The starting design is a 66-residue minibinder against a putative pterin-4-alpha-carbinolamine dehydratase. It pairs a short strand with a strand of the target and lays its second helix along a target helix.

Target sequence: MPDQAIEKMSEEQIASGLEKRPQWSEIGGQIQRTYQFEDFVASMEFVRKVAEYAERVQHHPDILIRYNKVTLTVSTHDAGGITAKDFDLAEEADRLAG

Starting binder sequence: SVNIDFDLYSYDELAGMIEETERGLAEVGFGIKVDVSILNEEDLKVFLQIYLNFLEDERREQRERQ

This is the structural model for those sequences.
């Protein structure tokens, strides 16, 4: 296997990752979490930090801002599912939130 | 920094600018969306000030990588 950068996780691997991160859930072949902040400015500041990480690692979540709530949704479309990159992003997003 | 006087624009014009900003962000790889229906005019302006600057910086960085 010359280059297997990221491989789709099994359901058991996904379940194990979610057990460690109970605020994240699986939905539609993706992982998702909604964060709540004090106000809109705090939400936007969080999103900016997540976007900076996403650019550094070249792995970008979908981000929905609803005033003081931010929903991150991520999967690895090139792998056709959820990969370790998605959980790496989840871990970093949790640190950035707080 | 973006040099636009957002006070010159209506809510609907600002919302349109947000749609354009979202499209520009998607073109450079960011799926960032904001629900404008629950935002007031001042919130729209703050979003634009932050994310137009971010978009311009990202466009410059991508040109430099080419």

The binder's backbone from Gly31 to Asp35 hydrogen bonds to the backbone of target Ile63 and Ile65. Its second helix covers a nonpolar stretch of the target, made of Phe40, Met44, Val47 and Ala51, and continues past target Glu55. All structures and effects described here are computed, and none has been confirmed by experiment. Each variant is made from, and compared with, the best design so far, called the template.

## Variant 1: Y51M

The predicted effect of Y51M is strongly negative. In the binder's second helix, Tyr51 lies against target Met44 and Val47 and hydrogen bonds to the backbone of Met44 and Arg48. Methionine lacks the hydroxyl for those bonds, which may matter in this particular template, but the model cannot place the variant reliably.

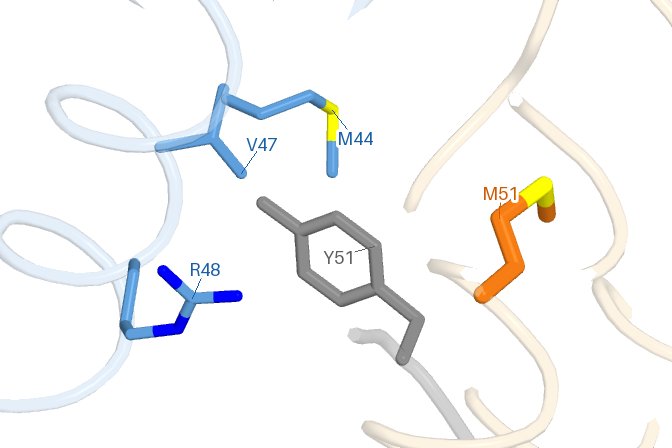
Y51M beside target Met44, Val47 and Arg48, with the old side chain in gray, the new one in orange and target residues in blue. Dashes in these pictures mark polar contacts in a single prediction; the description keeps to bonds found in a majority of the models.

## Variant 2: F47L

F47L is predicted to be very damaging. Binder Phe47, a helical turn before Tyr51, rests on target Phe40 and Met44, and with leucine there the binder's position becomes uncertain. Leucine is still nonpolar, but probably cannot fill the space the ring occupies.

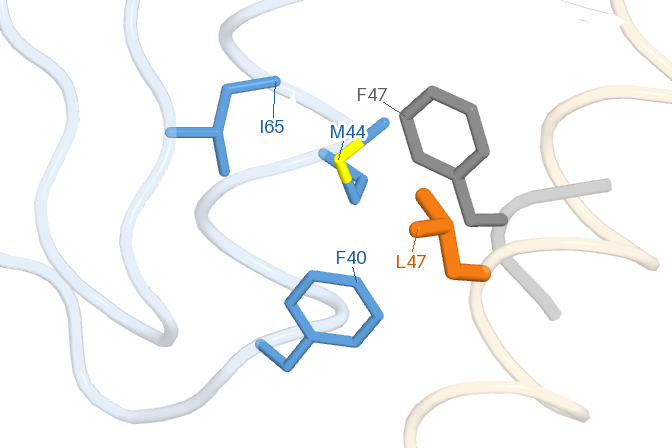
F47L with target Phe40, Met44 and Ile65.

## Variant 3: E58D

With E58D, the design is less likely to bind, by the model. Binder Glu58, farther along the helix, touches target Glu55 despite their like charges. Aspartate keeps the charge on a shorter side chain, so it may retain the repulsion while losing packing, though there is no dependable structure to check.

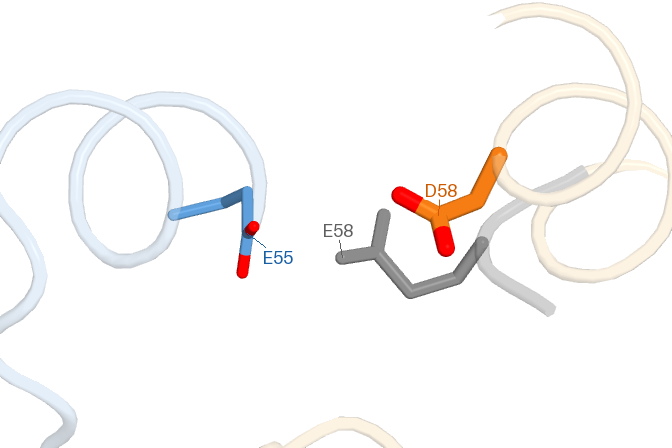
E58D next to target Glu55.

## Variant 4: F30H

F30H is expected to help, and this variant becomes the template. In the loop before the binder's strand, Phe30 contacts target Ala51, Glu55 and His60, while histidine here touches only Ala51 and His60. A smaller, polar ring may better suit this partly polar edge of the site.

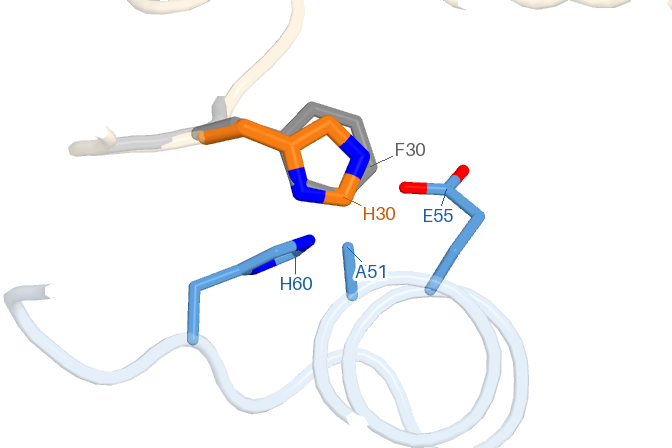
F30H among target Ala51, Glu55 and His60.

## Variant 5: I38L

The modelled interaction gets stronger with I38L, which is carried forward. In the template, Ile38 sits in the loop after the binder's strand and touches target Arg66 and Tyr67. Leucine keeps only the Arg66 contact, so the contacts do not explain the gain.

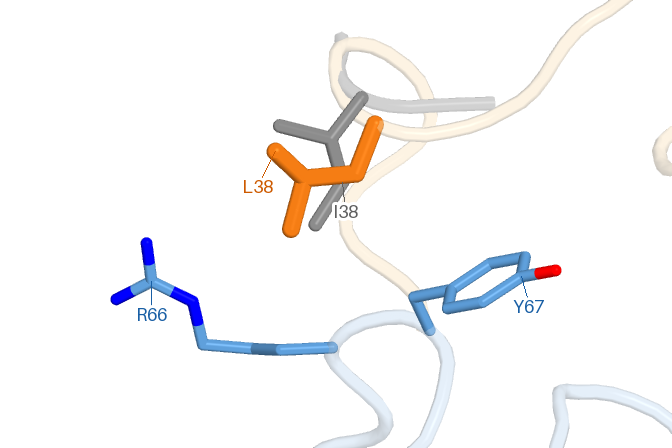
I38L with target Arg66 and Tyr67.

## Variant 6: F47N

F47N is expected to hurt badly. The binder loses the ring that covers target Phe40 and Met44, and the model no longer settles on a placement. Small, polar asparagine is a poor match for that surface. Together with the leucine result, this suggests that the position needs bulk as well as nonpolar character.

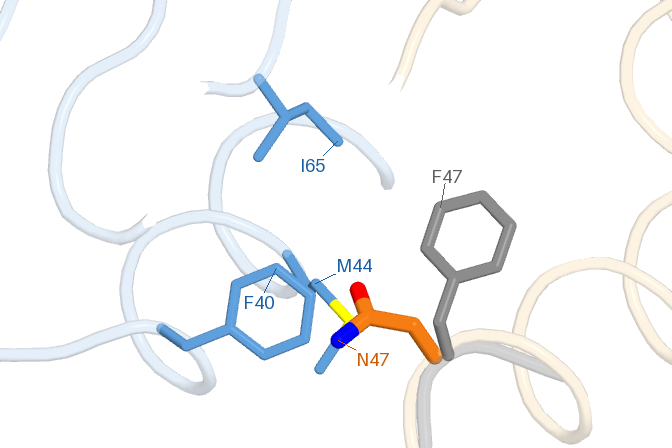
F47N laid onto the template's pose, with target Phe40, Met44 and Ile65.

## Variant 7: L39I

L39I has a large negative predicted effect. This binder loop residue meets target Phe40 and Tyr67 both before and after the replacement, so the contacts offer no explanation. One possibility is that isoleucine, which branches next to the backbone, fits the loop less comfortably.

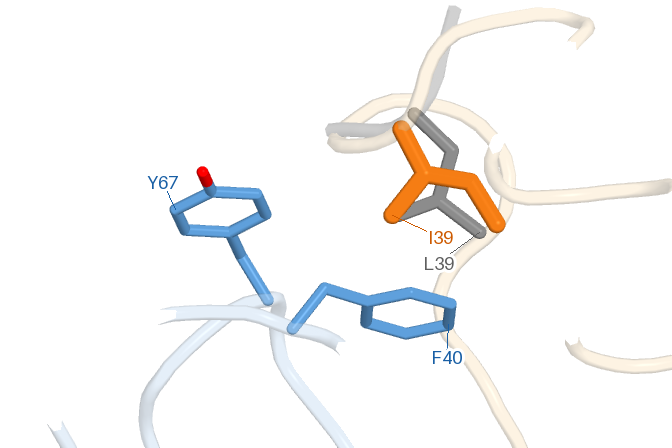
L39I against target Phe40 and Tyr67.

## Variant 8: V34N and F47Y

Together, V34N and F47Y make the design far less likely to bind, by the model. Val34 in the binder's strand contacts target Phe40 and Ile65, and binder Phe47 contacts Phe40 and Met44. Both replacements bring polar groups to this nonpolar patch, where they may lack hydrogen bond partners. The variant's placement is unreliable, and neither replacement can be blamed alone.

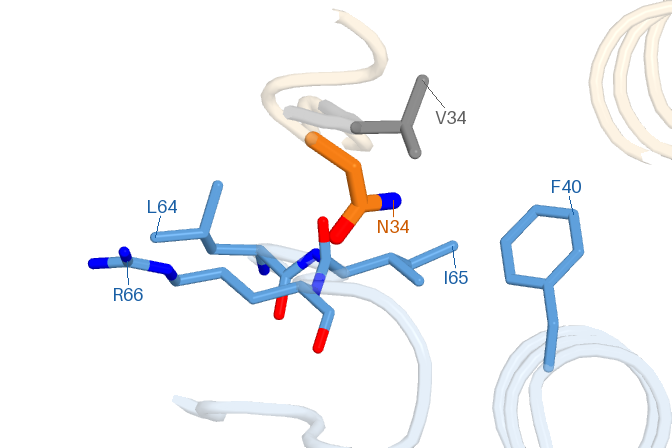
V34N laid onto the template's pose, with target Phe40, Leu64, Ile65 and Arg66.

## Variant 9: G31N

G31N is predicted to be advantageous and joins the template. Binder Gly31, just before the strand, offers only a backbone hydrogen bond with target Ile63. Asparagine preserves it, and also lies against target Asp62 and hydrogen bonds to it. The gain probably comes from giving that acidic residue a polar partner without disturbing the strand pairing.

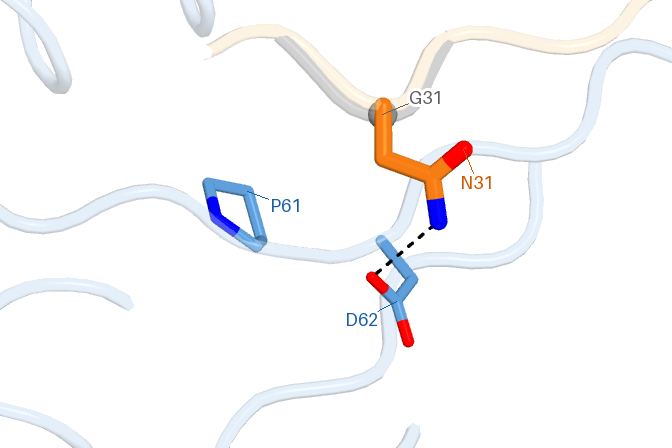
G31N near target Pro61 and Asp62.

## Variant 10: D43F

The modelled interaction gets weaker with D43F. Asp43, early in the binder's second helix, touches target Phe40, and phenylalanine reaches Tyr67 as well. The added aromatic contact does not account for a loss. Aspartate often stabilizes the start of a helix, so it may be supporting the binder's own shape.

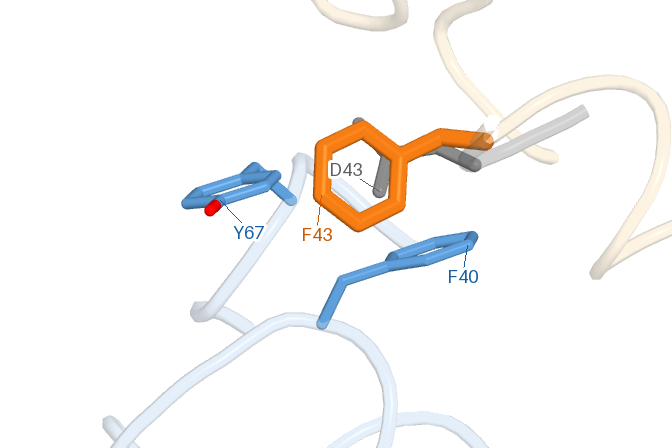
D43F with target Phe40 and Tyr67.

## Variant 11: K33M

K33M is predicted to be tolerated, with about the same result as the template, which keeps lysine. Either residue at this binder strand position hydrogen bonds to target Ile63 and Ile65 through its backbone, which likely explains why the side chain matters little.

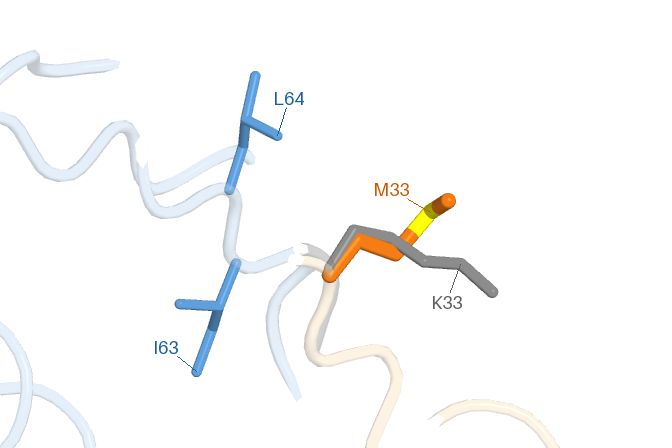
K33M beside target Ile63 and Leu64.

## Variant 12: Y51M

On a template that now carries F30H, I38L and G31N, the predicted effect of Y51M is positive, and it is kept. Methionine gives up tyrosine's hydrogen bonds to the target backbone and its contact with target Val47, but stays on Met44. Elsewhere, binder Val46 gains a contact with target Phe40, binder Phe47 with target Ile65, and binder Ile50 with target Arg48.

The flexible side chain may let the helix settle more closely. Since the same replacement is predicted to be very damaging in the starting design, the intervening changes seem to have made tyrosine's bonds dispensable.

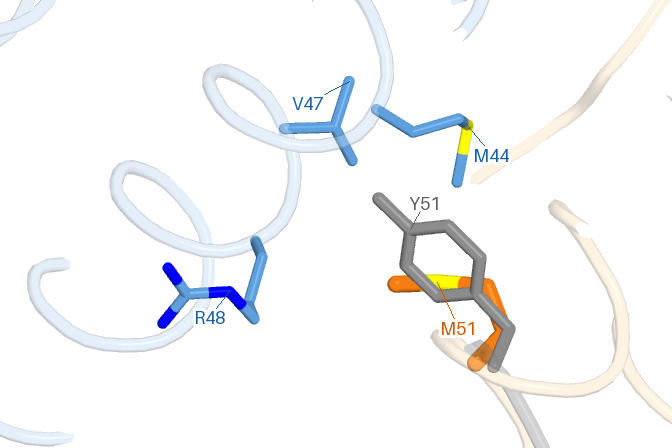
Y51M with target Met44, Val47 and Arg48.

## Variant 13: I50Q

I50Q is expected to hurt. Ile50 in the binder's helix spans target Met44 and Arg48, whereas glutamine touches only Met44. Binder Phe54 also loses its contact with target Glu52. A polar amide probably packs less well between the helices than isoleucine does.

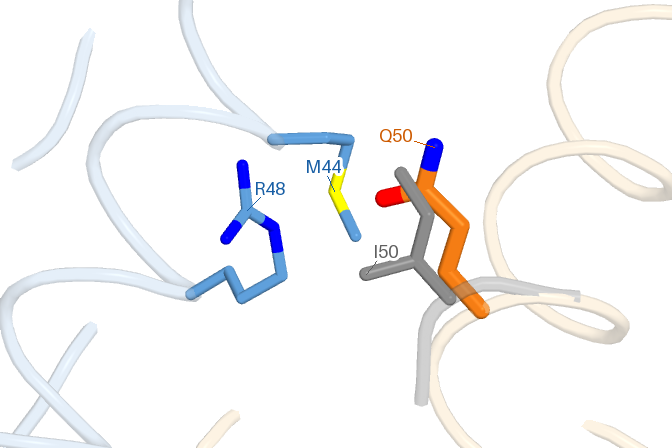
I50Q facing target Met44 and Arg48.

## Variant 14: D43M and R65D

Combining D43M with R65D makes the modelled interaction much weaker. Binder Met43 touches target Tyr67 instead of Phe40. Near the binder's end, Arg65 forms a salt bridge with target Glu55, while aspartate finds no lasting partner. Binder Val34 and Leu39 also come away from target Phe40, and binder Ile50 from target Arg48. The interface appears to loosen broadly, but the share due to each replacement is unknown.

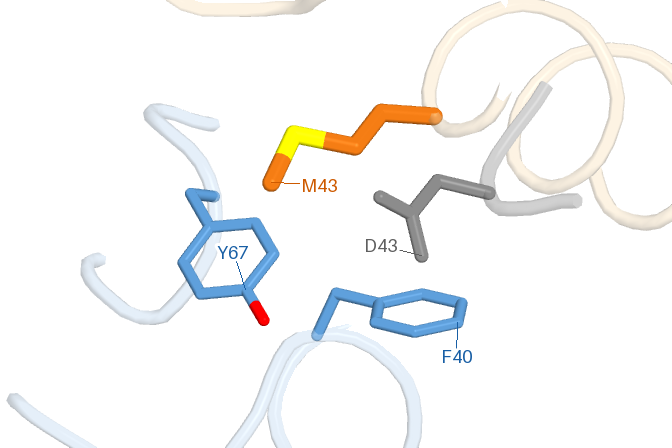
D43M with target Phe40 and Tyr67.

## Variant 15: G29S and E58V

The pair G29S and E58V is predicted to be advantageous, and both enter the template. In the binder's loop, Gly29 only grazes target His60, while serine rests against it. Binder Val58 keeps the contact with target Glu55 without the like charge, and binder Met51 now reaches target Val47. Relief of repulsion would fit the E58D result, where the charge remains, but either replacement could supply the gain.

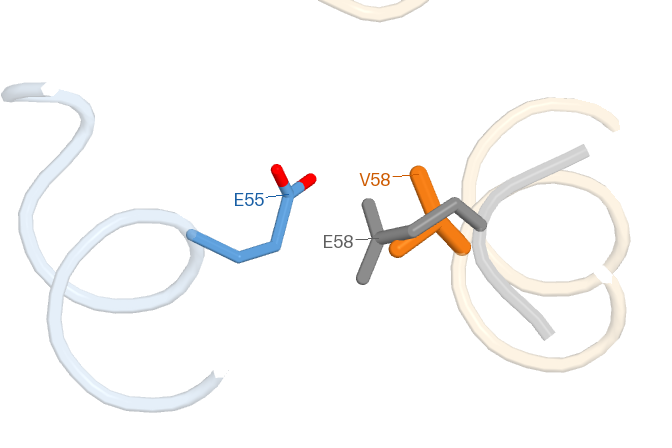
E58V next to target Glu55.

## Variant 16: K33E

The predicted effect of K33E is roughly neutral, and the template stays as it is. The binder's backbone hydrogen bonds to target Ile63 and Ile65 survive the charge reversal. As with methionine, the position seems to contribute mainly through its main chain.

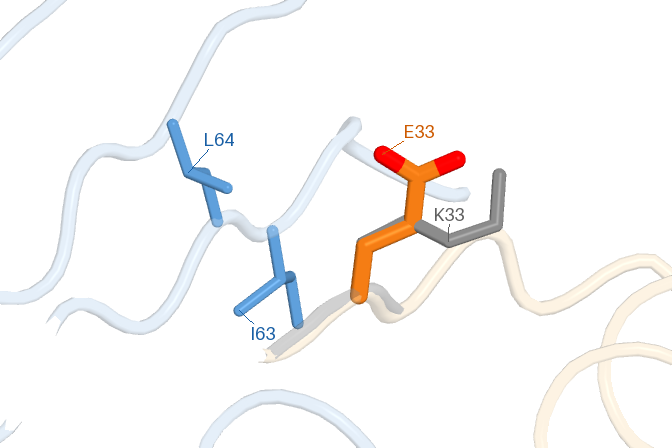
K33E beside target Ile63 and Leu64.

## The final design and what the target favors

The best design overall is variant 15, which carries G29S, F30H, G31N, I38L, Y51M and E58V. By the model, it is far more likely to bind than the starting design, and its interface is predicted with confidence.

Final binder sequence: SVNIDFDLYSYDELAGMIEETERGLAEVSHNIKVDVSLLNEEDLKVFLQIMLNFLEDVRREQRERQ

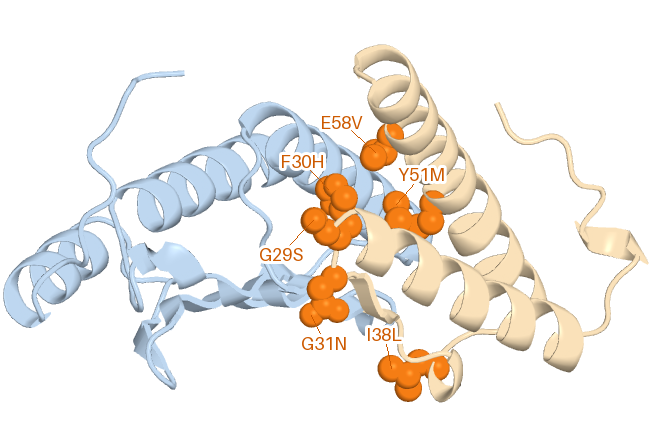
The whole final complex, with the target in pale blue, the binder in pale orange and side chains that differ from the start as orange spheres.

The predictions favor a binder that pairs its backbone with target Ile63 and Ile65 and covers target Phe40 and Met44 with nonpolar side chains. Binder Val34, Leu39, Val46, Phe47, Ile50 and Met51 form that cover. Shape appears to matter, with phenylalanine preferred over leucine at 47 and leucine over isoleucine at 39. Methionine is favored at 51 only in the later template, with its altered loops.

Around this core, the predictions favor leucine at binder position 38, Asn31 hydrogen bonding to target Asp62, and His30, which lies by target His60 and hydrogen bonds to target Glu55 in the final complex. Binder Ser29 and Val58 are favored as a pair, and position 33 accepts positive, neutral or negative side chains. The predictions argue against polar replacements in the nonpolar core, large nonpolar residues in place of binder Asp43 and, more tentatively, acidic side chains facing target Glu55.